The target was an Alicyclobacillus flavin reductase domain FMN-binding protein: MTEVDAQAFRRTCGLFTTGVTVVTTVVDGHVHGMTANSFTSVSLEPPLVLVCFDVRSKMAQLLPLSKAFTINVLAHDQEPVSRHFAGSAGGWNGTFIPFGSSVRLDDCLAALSCEVYAQYPAGDHVIVLGRVNDIYQRDEAGVPLVFWRGRYTSLVDDASARTCLG

The starting design was a 75-residue minibinder: QPASEEEFNELMEELQRLADKANDELYQGEGVSEETLAALEALVEKVEENLSDEQRDRFYWIFGDSLDFVLFFLR

Structure prediction before any mutation:
């Protein structure tokens, strides 16, 4: 079997559009947040989602202690929030709201409160399954932050797109 | 020999500069350039080969999430 080139692998995966999330957790009263786009839904019964982290990440080290996390789905105007929780300074000055056994962002588009259900080693990452025990959705309808081909973008609102297609 | 604290701090500063460059490239265009990705990968190799276990723990505590973001998320 031929070894797959790492850059070709990244570019190929990048053709699959994702939303953007911030994963938050709490250990000993301290909040940690990390930007991720490896989120997917897994199961309806029980309600499961997953997210993947590099085994060397701070999040991967904290989750065995906290055993809980929140998936915070970002809106189209929250690229600065994504960059903040990816390690860039100064992009978010909101507050954390208690949410299940963890916290959520006060201004996210949606959030899923999870307890860690299972973790599986997977190469240089860990797959973390979360059992969803609470959901938050922002009152105002919103357009998600999108990531495609290594860059942030956004969607055209579906209602607007339908009226513009003439 | 494990890196001195001065050498460790130089690696930390260089990683911060490359992370800032990656962020600027993201902001302005087609994502992180192959040059910047290669430089980050080379720096991680130095971390793996030249730092003590204690220094590597400190390094990844600070930069592990950012590296996951730049090297894996930014596909």
């Amino acid at each position: 079997m031929t070894e797959v080139d790492a850059q070709a692998f990244r570019r190929t995966c990048g053709l699959f559009t994702t939303g953007v999330t911030v994963v938050t957790t709490v250990v000993d009263g301290h909040v940690h947040g990390m930007t991720a786009n490896s989120f997917t839904s897994v199961s309806l019964e029980p309600p499961l989602v997953l997210v993947c982290f590099d085994v060397r990440s701070k999040m991967a080290q904290l989750l065995p202690l906290s055993k809980a996390f929140t998936i915070n789905v970002l809106a189209h105007d929250q690229e600065p929030v994504s960059r903040h929780f990816a390690g860039s300074a100064g992009g978010w000055n909101g507050t954390f709201i208690p949410f299940g056994s963890s916290v959520r962002l006060d201004d996210c588009l949606a959030a899923l409160s999870c307890e860690v259900y299972a973790q599986y080693p997977a190469g240089d990452h860990v797959i973390v399954l979360g059992r969803v025990n609470d959901i938050y959705q922002r009152d105002e309808a919103g357009v998600p932050l999108v990531f495609w081909r290594g860059r942030y973008t956004s969607l055209v609102d579906d209602a607007s797109a339908r009226t513009c297609l003439g | 020999q494990p890196a001195s604290e001065e050498e460790f701090n130089e690696l930390m500063e260089e990683l911060q500069r490359l992370a800032d460059k990656a962020n600027d490239e993201l902001y302005q265009g087609e994502g992180v350039s192959e040059e910047t990705l290669a430089a980050l990968e080379a720096l991680v190799e130095k971390v793996e080969e030249n730092l003590s276990d204690e220094q590597r723990d400190r390094f990844y505590w600070i930069f592990g999430d950012s590296l996951d973001f730049v090297l894996f998320f930014l596909r």

The site ran from the target's Arg10 and Arg11, across Met34 to Asn37, to Arg56 and Lys58, with Arg83, Ala86 and Phe147 alongside. The binder met it mostly through its third helix and the tail beyond. Every structure and change in binding that we will see was computed, not measured.

Introducing p.Ser66Leu/p.Phe69Lys into the starting design decreased its predicted affinity. The binder's Ser66 had hydrogen-bonded to the backbone of target Ala86, while Phe69 lay against Thr35 and Ala86. Leucine cannot make that side-chain bond, and lysine put charge where a ring had been. Either could explain why no reliable complex emerged.

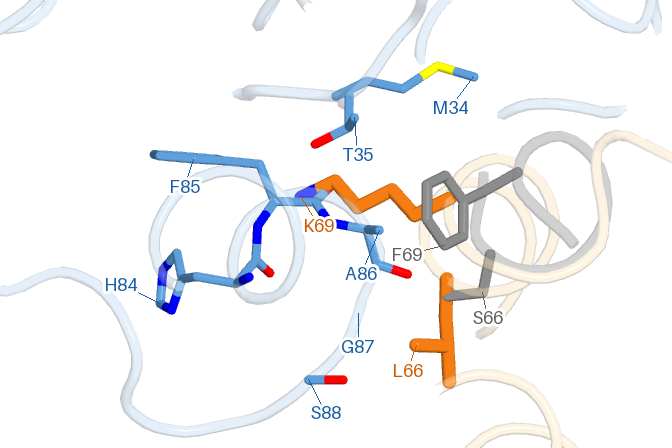
Here p.Ser66Leu/p.Phe69Lys is overlaid on the earlier pose near Thr35 and Ala86, with old side chains gray, new ones orange and target residues blue. Throughout, dashed lines are the polar contacts of just the one model drawn; the text goes by what most predictions agree on, which may be fewer bonds.

Checked computationally, p.Phe69Ala/p.Phe73Met looked like a downgrade. Together, the binder's two rings had covered target Thr35, Ala36, Asn37 and Ala86. Removing both probably left that surface poorly filled, though the variant's placement was uncertain.

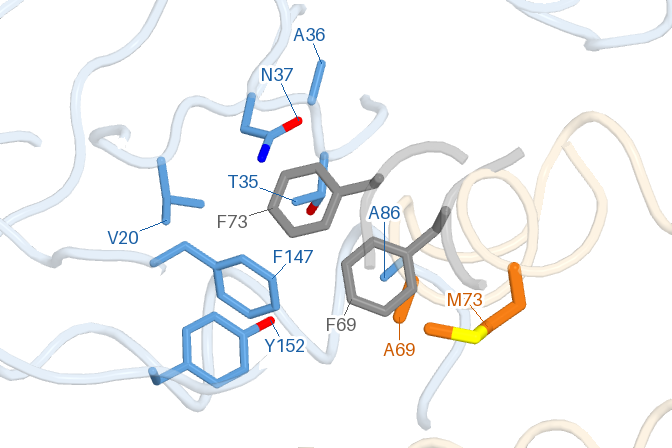
The p.Phe69Ala/p.Phe73Met variant is overlaid on the earlier pose near Thr35, Asn37 and Ala86.

For p.Glu34Asp/p.Phe69Tyr, the predicted verdict was favorable. Tyr69 kept the ring's contacts and added a hydrogen bond to target Tyr152, which binder Phe73 now touched too. Asp34 traded a salt bridge with target Arg11 for contact with Gln7. The new hydroxyl plausibly helped, and both mutations entered the running best.

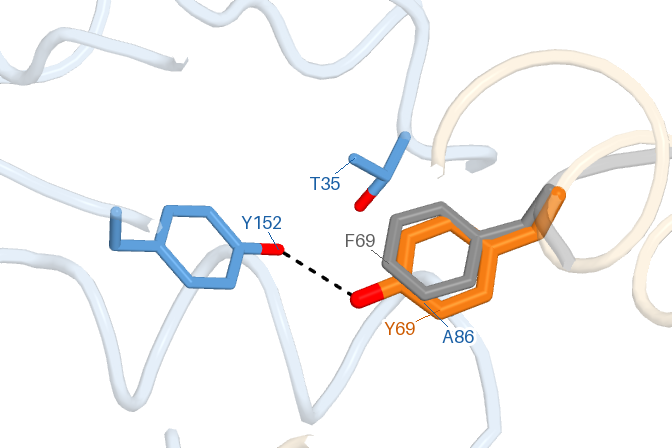
We see p.Phe69Tyr with Thr35, Ala86 and Tyr152.

With p.Leu26Glu/p.Asp65Ile, the prediction was a large loss of affinity, without a dependable pose. Binder Leu26 had rested against target Tyr152. Asp65 had hydrogen-bonded to target His32 and the backbone of Lys58 and Met59. Carboxylates suit backbone NH groups, and isoleucine offers them no partner.

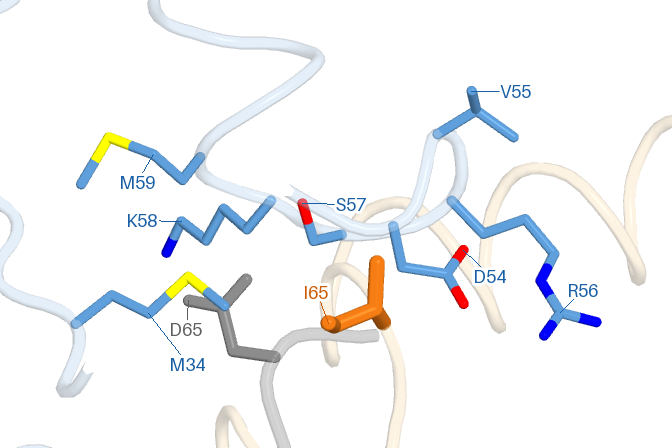
The p.Asp65Ile mutation is overlaid on the earlier pose near Lys58 and Met59.

Introducing p.Tyr27Phe/p.Phe73Lys sharply decreased predicted affinity and left the docking unresolved. Binder Tyr27, beside target Arg83, lost only a hydroxyl. Phe73 had nestled among target Val20, Ala36, Phe147 and Tyr152, so burying a charge there seemed the likelier problem.

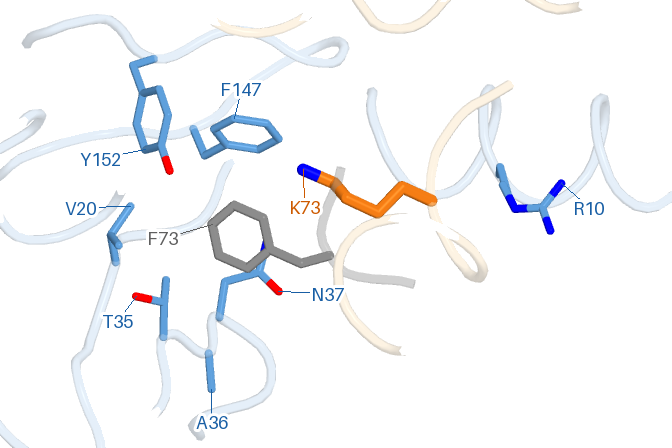
The p.Phe73Lys mutation is overlaid on the earlier pose near Val20, Phe147 and Tyr152.

In the calculation, p.Phe73Met/p.Arg75Glu looked like a downgrade, with no trustworthy placement. Besides losing the ring at 73, the binder lost an arginine that had touched target Arg10 and Cys13 and hydrogen-bonded to Asn37. Glutamate near Arg10 might sound attractive, but this pair showed no benefit.

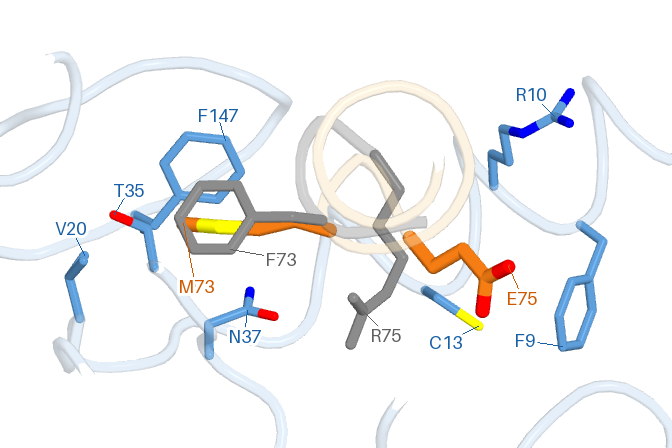
We see p.Phe73Met/p.Arg75Glu with Arg10, Cys13 and Asn37.

For p.Leu26Ala/p.Asp65Glu, the computed verdict was strongly unfavorable, and the pose was unreliable. Glutamate kept the charge at binder position 65 but may have overshot the target's backbone at Lys58 and Met59. Shortening Leu26, beside target Tyr152, could also have been responsible.

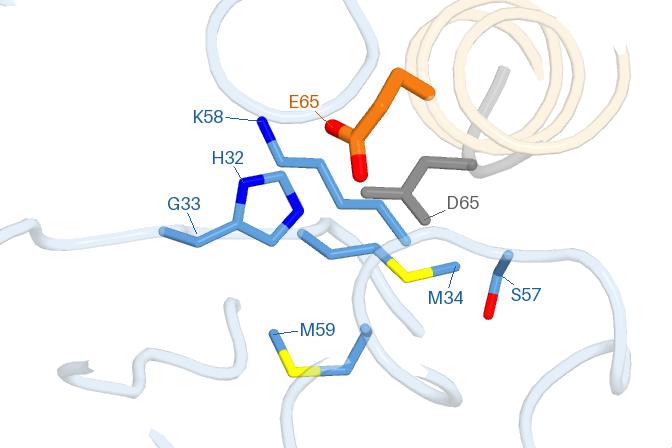
The p.Asp65Glu mutation is overlaid on the earlier pose near His32, Lys58 and Met59.

The prediction for p.Tyr27Asn/p.Tyr60Ala was a large loss of affinity. Binder Tyr27 had leaned on target Arg83, and Tyr60 had both touched and hydrogen-bonded to Arg56. Aromatic faces pair well with arginine, and with both gone, no convincing complex was found.

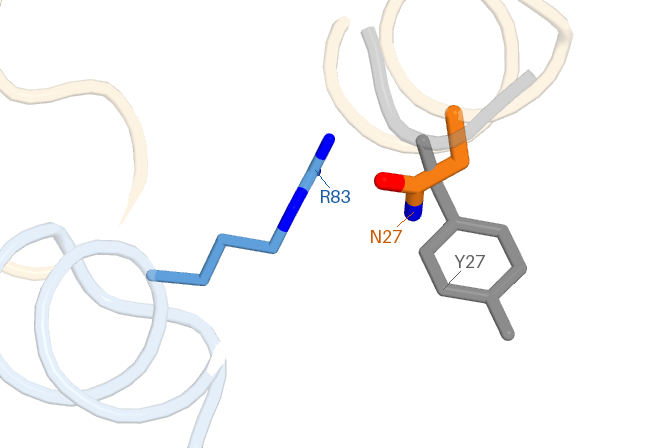
The p.Tyr27Asn mutation is overlaid on the earlier pose beside Arg83.

Introducing p.Tyr60Phe/p.Leu74Ala greatly increased predicted affinity, and both mutations were carried forward. Phe60 stayed against target Arg56 without the hydrogen bond, and Ala74 still reached target Phe147. The hydroxyl and the longer side chain appeared dispensable, but the contacts did not explain the gain.

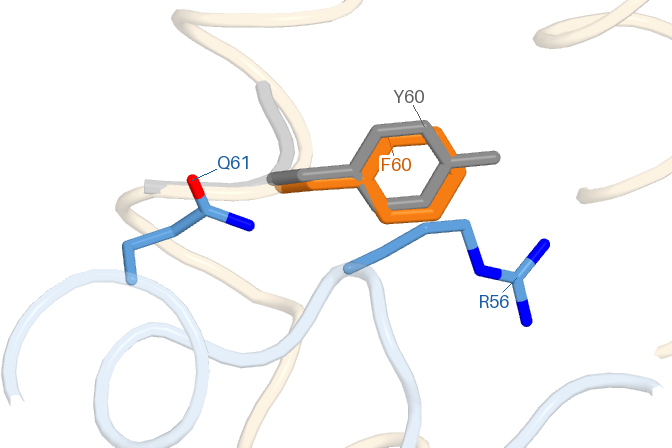
We see p.Tyr60Phe with Arg56 and Gln61.

Checked in silico, p.Asn23Phe/p.Phe73Gln looked like an upgrade. Asn23 had by now only grazed the target, whereas Phe23 lay along its Ala86, Gly87 and Ser88. Gln73 gave up hydrophobic contacts but hydrogen-bonded to target Ser38 and the backbone of Asn37, Ser38 and Cys52. Its neutral amide apparently suited the polar groups there. Although binder Glu41 lost its salt bridge to target Arg10, this became the running best.

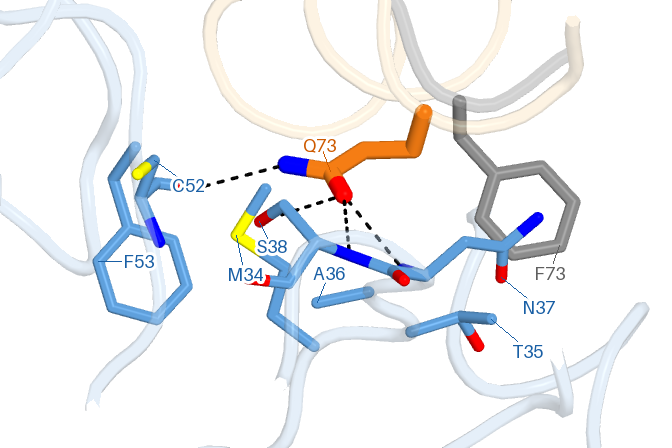
We see p.Phe73Gln with Asn37, Ser38 and Cys52.

For p.Asp65Tyr/p.Tyr69Lys, the predicted verdict was strongly unfavorable. A bulky ring replaced the binder's hydrogen-bonding aspartate, and lysine replaced the ring that reached target Tyr152. Disturbing both sets of contacts may explain why no settled pose emerged.

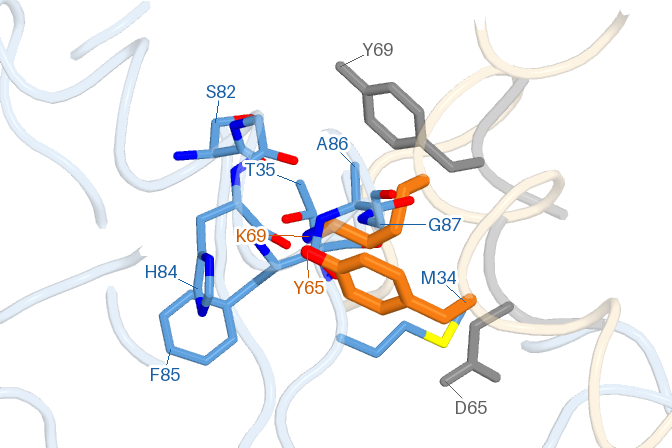
The p.Asp65Tyr/p.Tyr69Lys variant is overlaid on the earlier pose near Met34, Thr35 and Ala86.

With p.Asp34Ser/p.Leu71Pro came a large predicted loss and an uncertain placement. Binder Asp34 had been touching target Gln7 and, in this design, salt-bridging to Arg11. Leu71 had hydrogen-bonded to target Arg10 through its backbone. Serine removed the charge, and proline may have distorted the helix presenting that backbone.

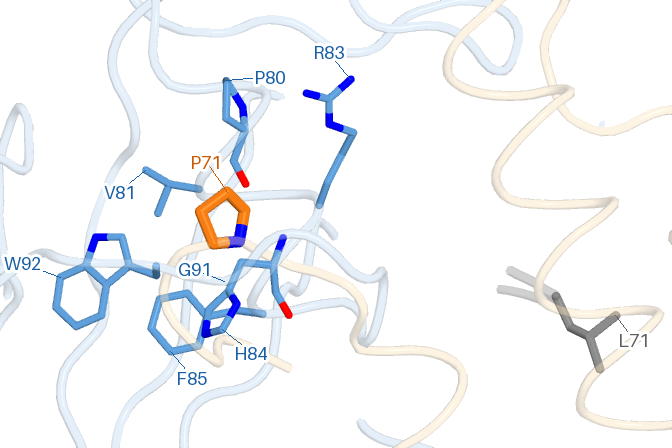
The p.Leu71Pro mutation is overlaid on the earlier pose, with Arg83, Phe85 and Trp92 drawn.

Introducing p.Phe23Gln/p.Asp65Val steeply decreased predicted affinity, leaving no credible pose. The binder lost its ring along target Ala86 to Ser88, and valine could not reproduce the aspartate's hydrogen bonds. Every replacement of Asp65 had fared badly, though always alongside another mutation.

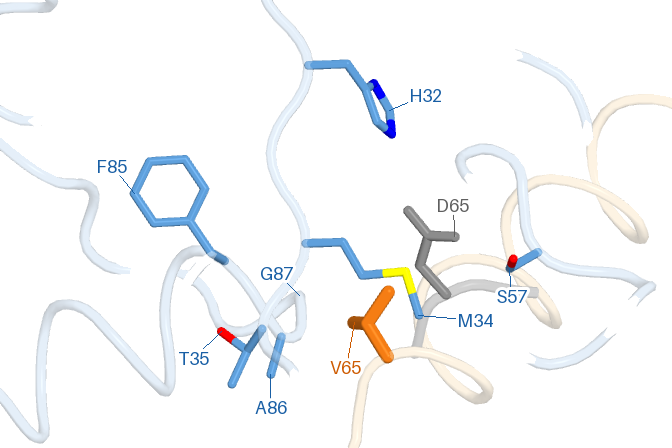
We see p.Asp65Val with His32, Met34 and Ser57.

Computationally, p.Glu41Arg/p.Asp68Gly/p.Ala74Phe looked like a major downgrade, and its pose was doubtful. Binder Glu41 had scarcely reached the target, but Asp68 had hydrogen-bonded to target His125 and the backbone of Asp54. Glycine removed that side chain and may have loosened the helix, while Phe74 may have crowded target Phe147.

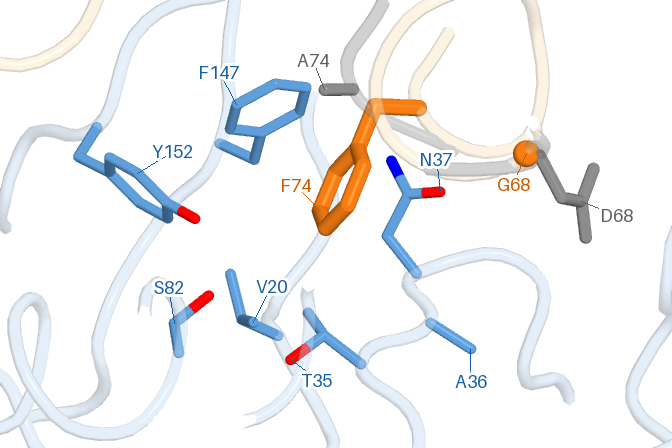
We see p.Asp68Gly/p.Ala74Phe with Thr35, Phe147 and Tyr152.

For p.Tyr27Ser/p.Glu30Ile/p.Ala38Tyr, the predicted verdict was neutral, so the running best stood. Ser27 only brushed target Arg83, Ile30 stayed marginal near Arg151, and binder Tyr38 and Leu37 gained contact with Gln7. Either gains offset losses or these positions mattered little; the ring at 27 was apparently not essential.

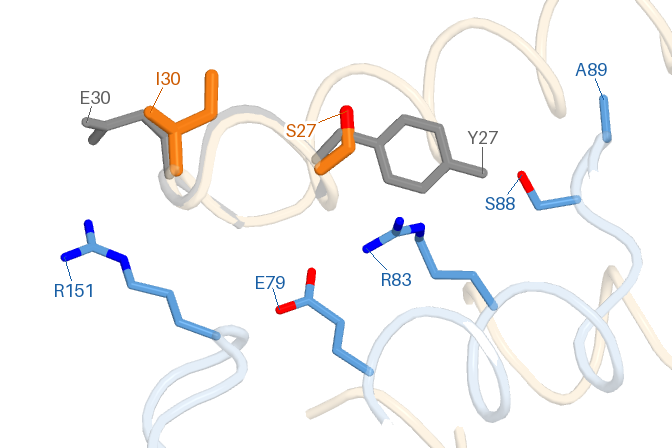
We see p.Tyr27Ser/p.Glu30Ile with Glu79, Arg83 and Arg151.

The prediction for p.Tyr27Glu/p.Asp57Gln/p.Ser66Thr was a gain of affinity, and all three were kept. Glu27 stayed against target Arg83 and added a salt bridge. Thr66 preserved the hydrogen bond to the backbone of target Ala86, and binder position 57 had no lasting contact before or after. The charge pair was the likeliest contributor, though it was not tested alone.

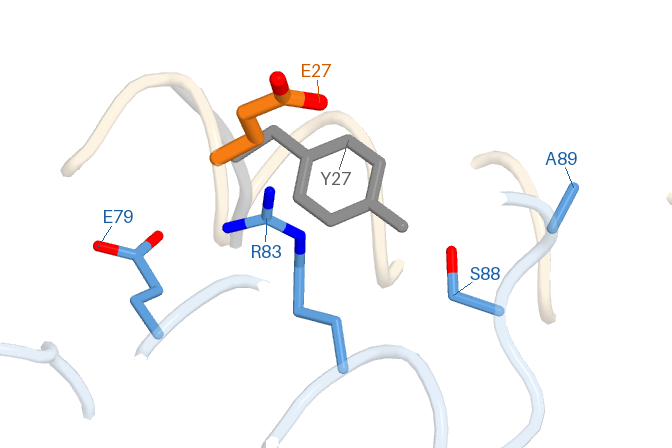
We see p.Tyr27Glu with Glu79, Arg83 and Ser88.

Introducing p.Val32Lys/p.Leu37Ala/p.Arg75Met decreased predicted affinity. Met75 kept the arginine's contacts. However, Lys32, replacing a peripheral valine, brought positive charge near target Arg10, and Ala37 largely lost leucine's contact with that same residue. Binder Gln73 also lost its packing against target Asn37. Repulsion and poorer packing offered a reasonable explanation.

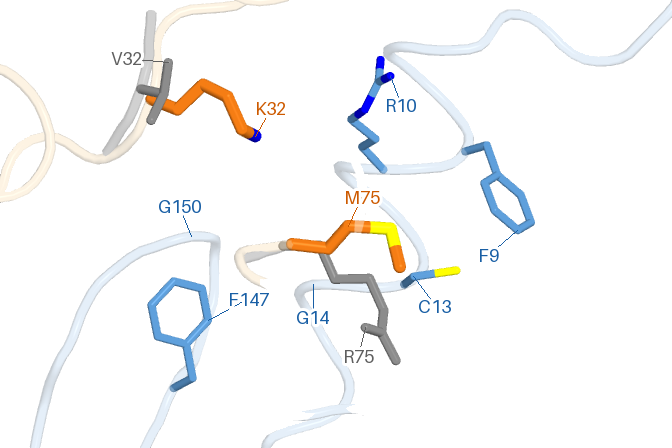
We see p.Val32Lys/p.Arg75Met with Arg10, Cys13 and Gly150.

Checked in silico, p.Asp68Ser/p.Gln73Met looked like a severe downgrade. Ser68 hardly reached target Met34, Asp54 or His125. Met73 touched Val20 and Phe147, as phenylalanine once had, but lacked glutamine's hydrogen bonds. Binder Glu27's salt bridge and Leu37's contact with target Arg10 also disappeared. Added hydrophobic contact apparently could not compensate for those losses.

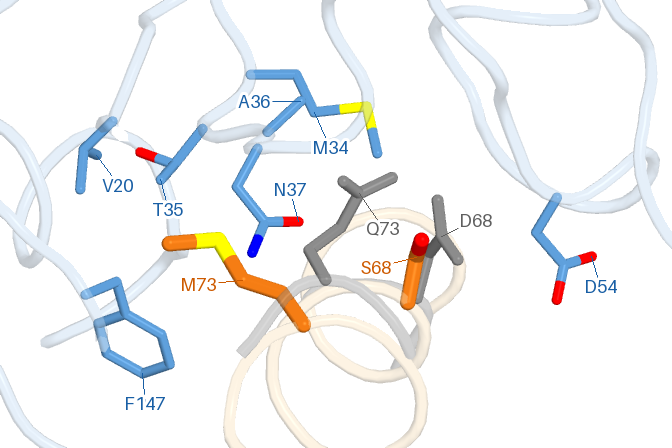
We see p.Asp68Ser/p.Gln73Met with Val20, Asn37, Asp54 and Phe147.

That left us with the best design overall, which had a confidently modelled interface and was predicted to bind far better than the start. It carried p.Asn23Phe/p.Tyr27Glu/p.Glu34Asp/p.Asp57Gln/p.Tyr60Phe/p.Ser66Thr/p.Phe69Tyr/p.Phe73Gln/p.Leu74Ala.

Its sequence was: QPASEEEFNELMEELQRLADKAFDELEQGEGVSDETLAALEALVEKVEENLSDEQRQRFFWIFGDTLDYVLFQAR

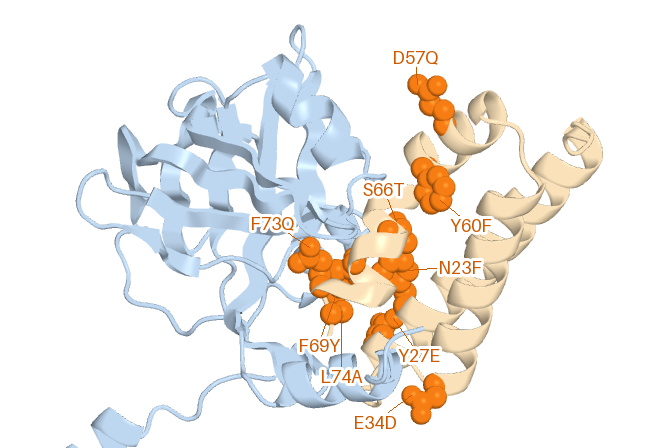
The whole final complex appears with the target pale blue, the binder pale orange and side chains differing from the start as orange spheres.

So what did this target want? Remembering that mutations always came in groups, the predictions favored a third helix with precisely placed hydrogen bonds. That meant binder Asp65 against target His32 and the Lys58 and Met59 backbone, and Asp68 against His125, despite the nearby like charge of Asp54. It also meant a small hydroxyl residue at 66, Tyr69 reaching target Tyr152, and Gln73 at the target's Asn37, Ser38 and Cys52.

Around that core, they favored phenylalanines at binder positions 23 and 60, leucines at 26 and 37, a small residue at 74, and acids at 27 and 34 facing target Arg83 and Arg11. They argued against replacing Asp65 or Asp68, lysine at 69 or 73, methionine at 73, proline at 71, and a lysine at 32 near the target's Arg10.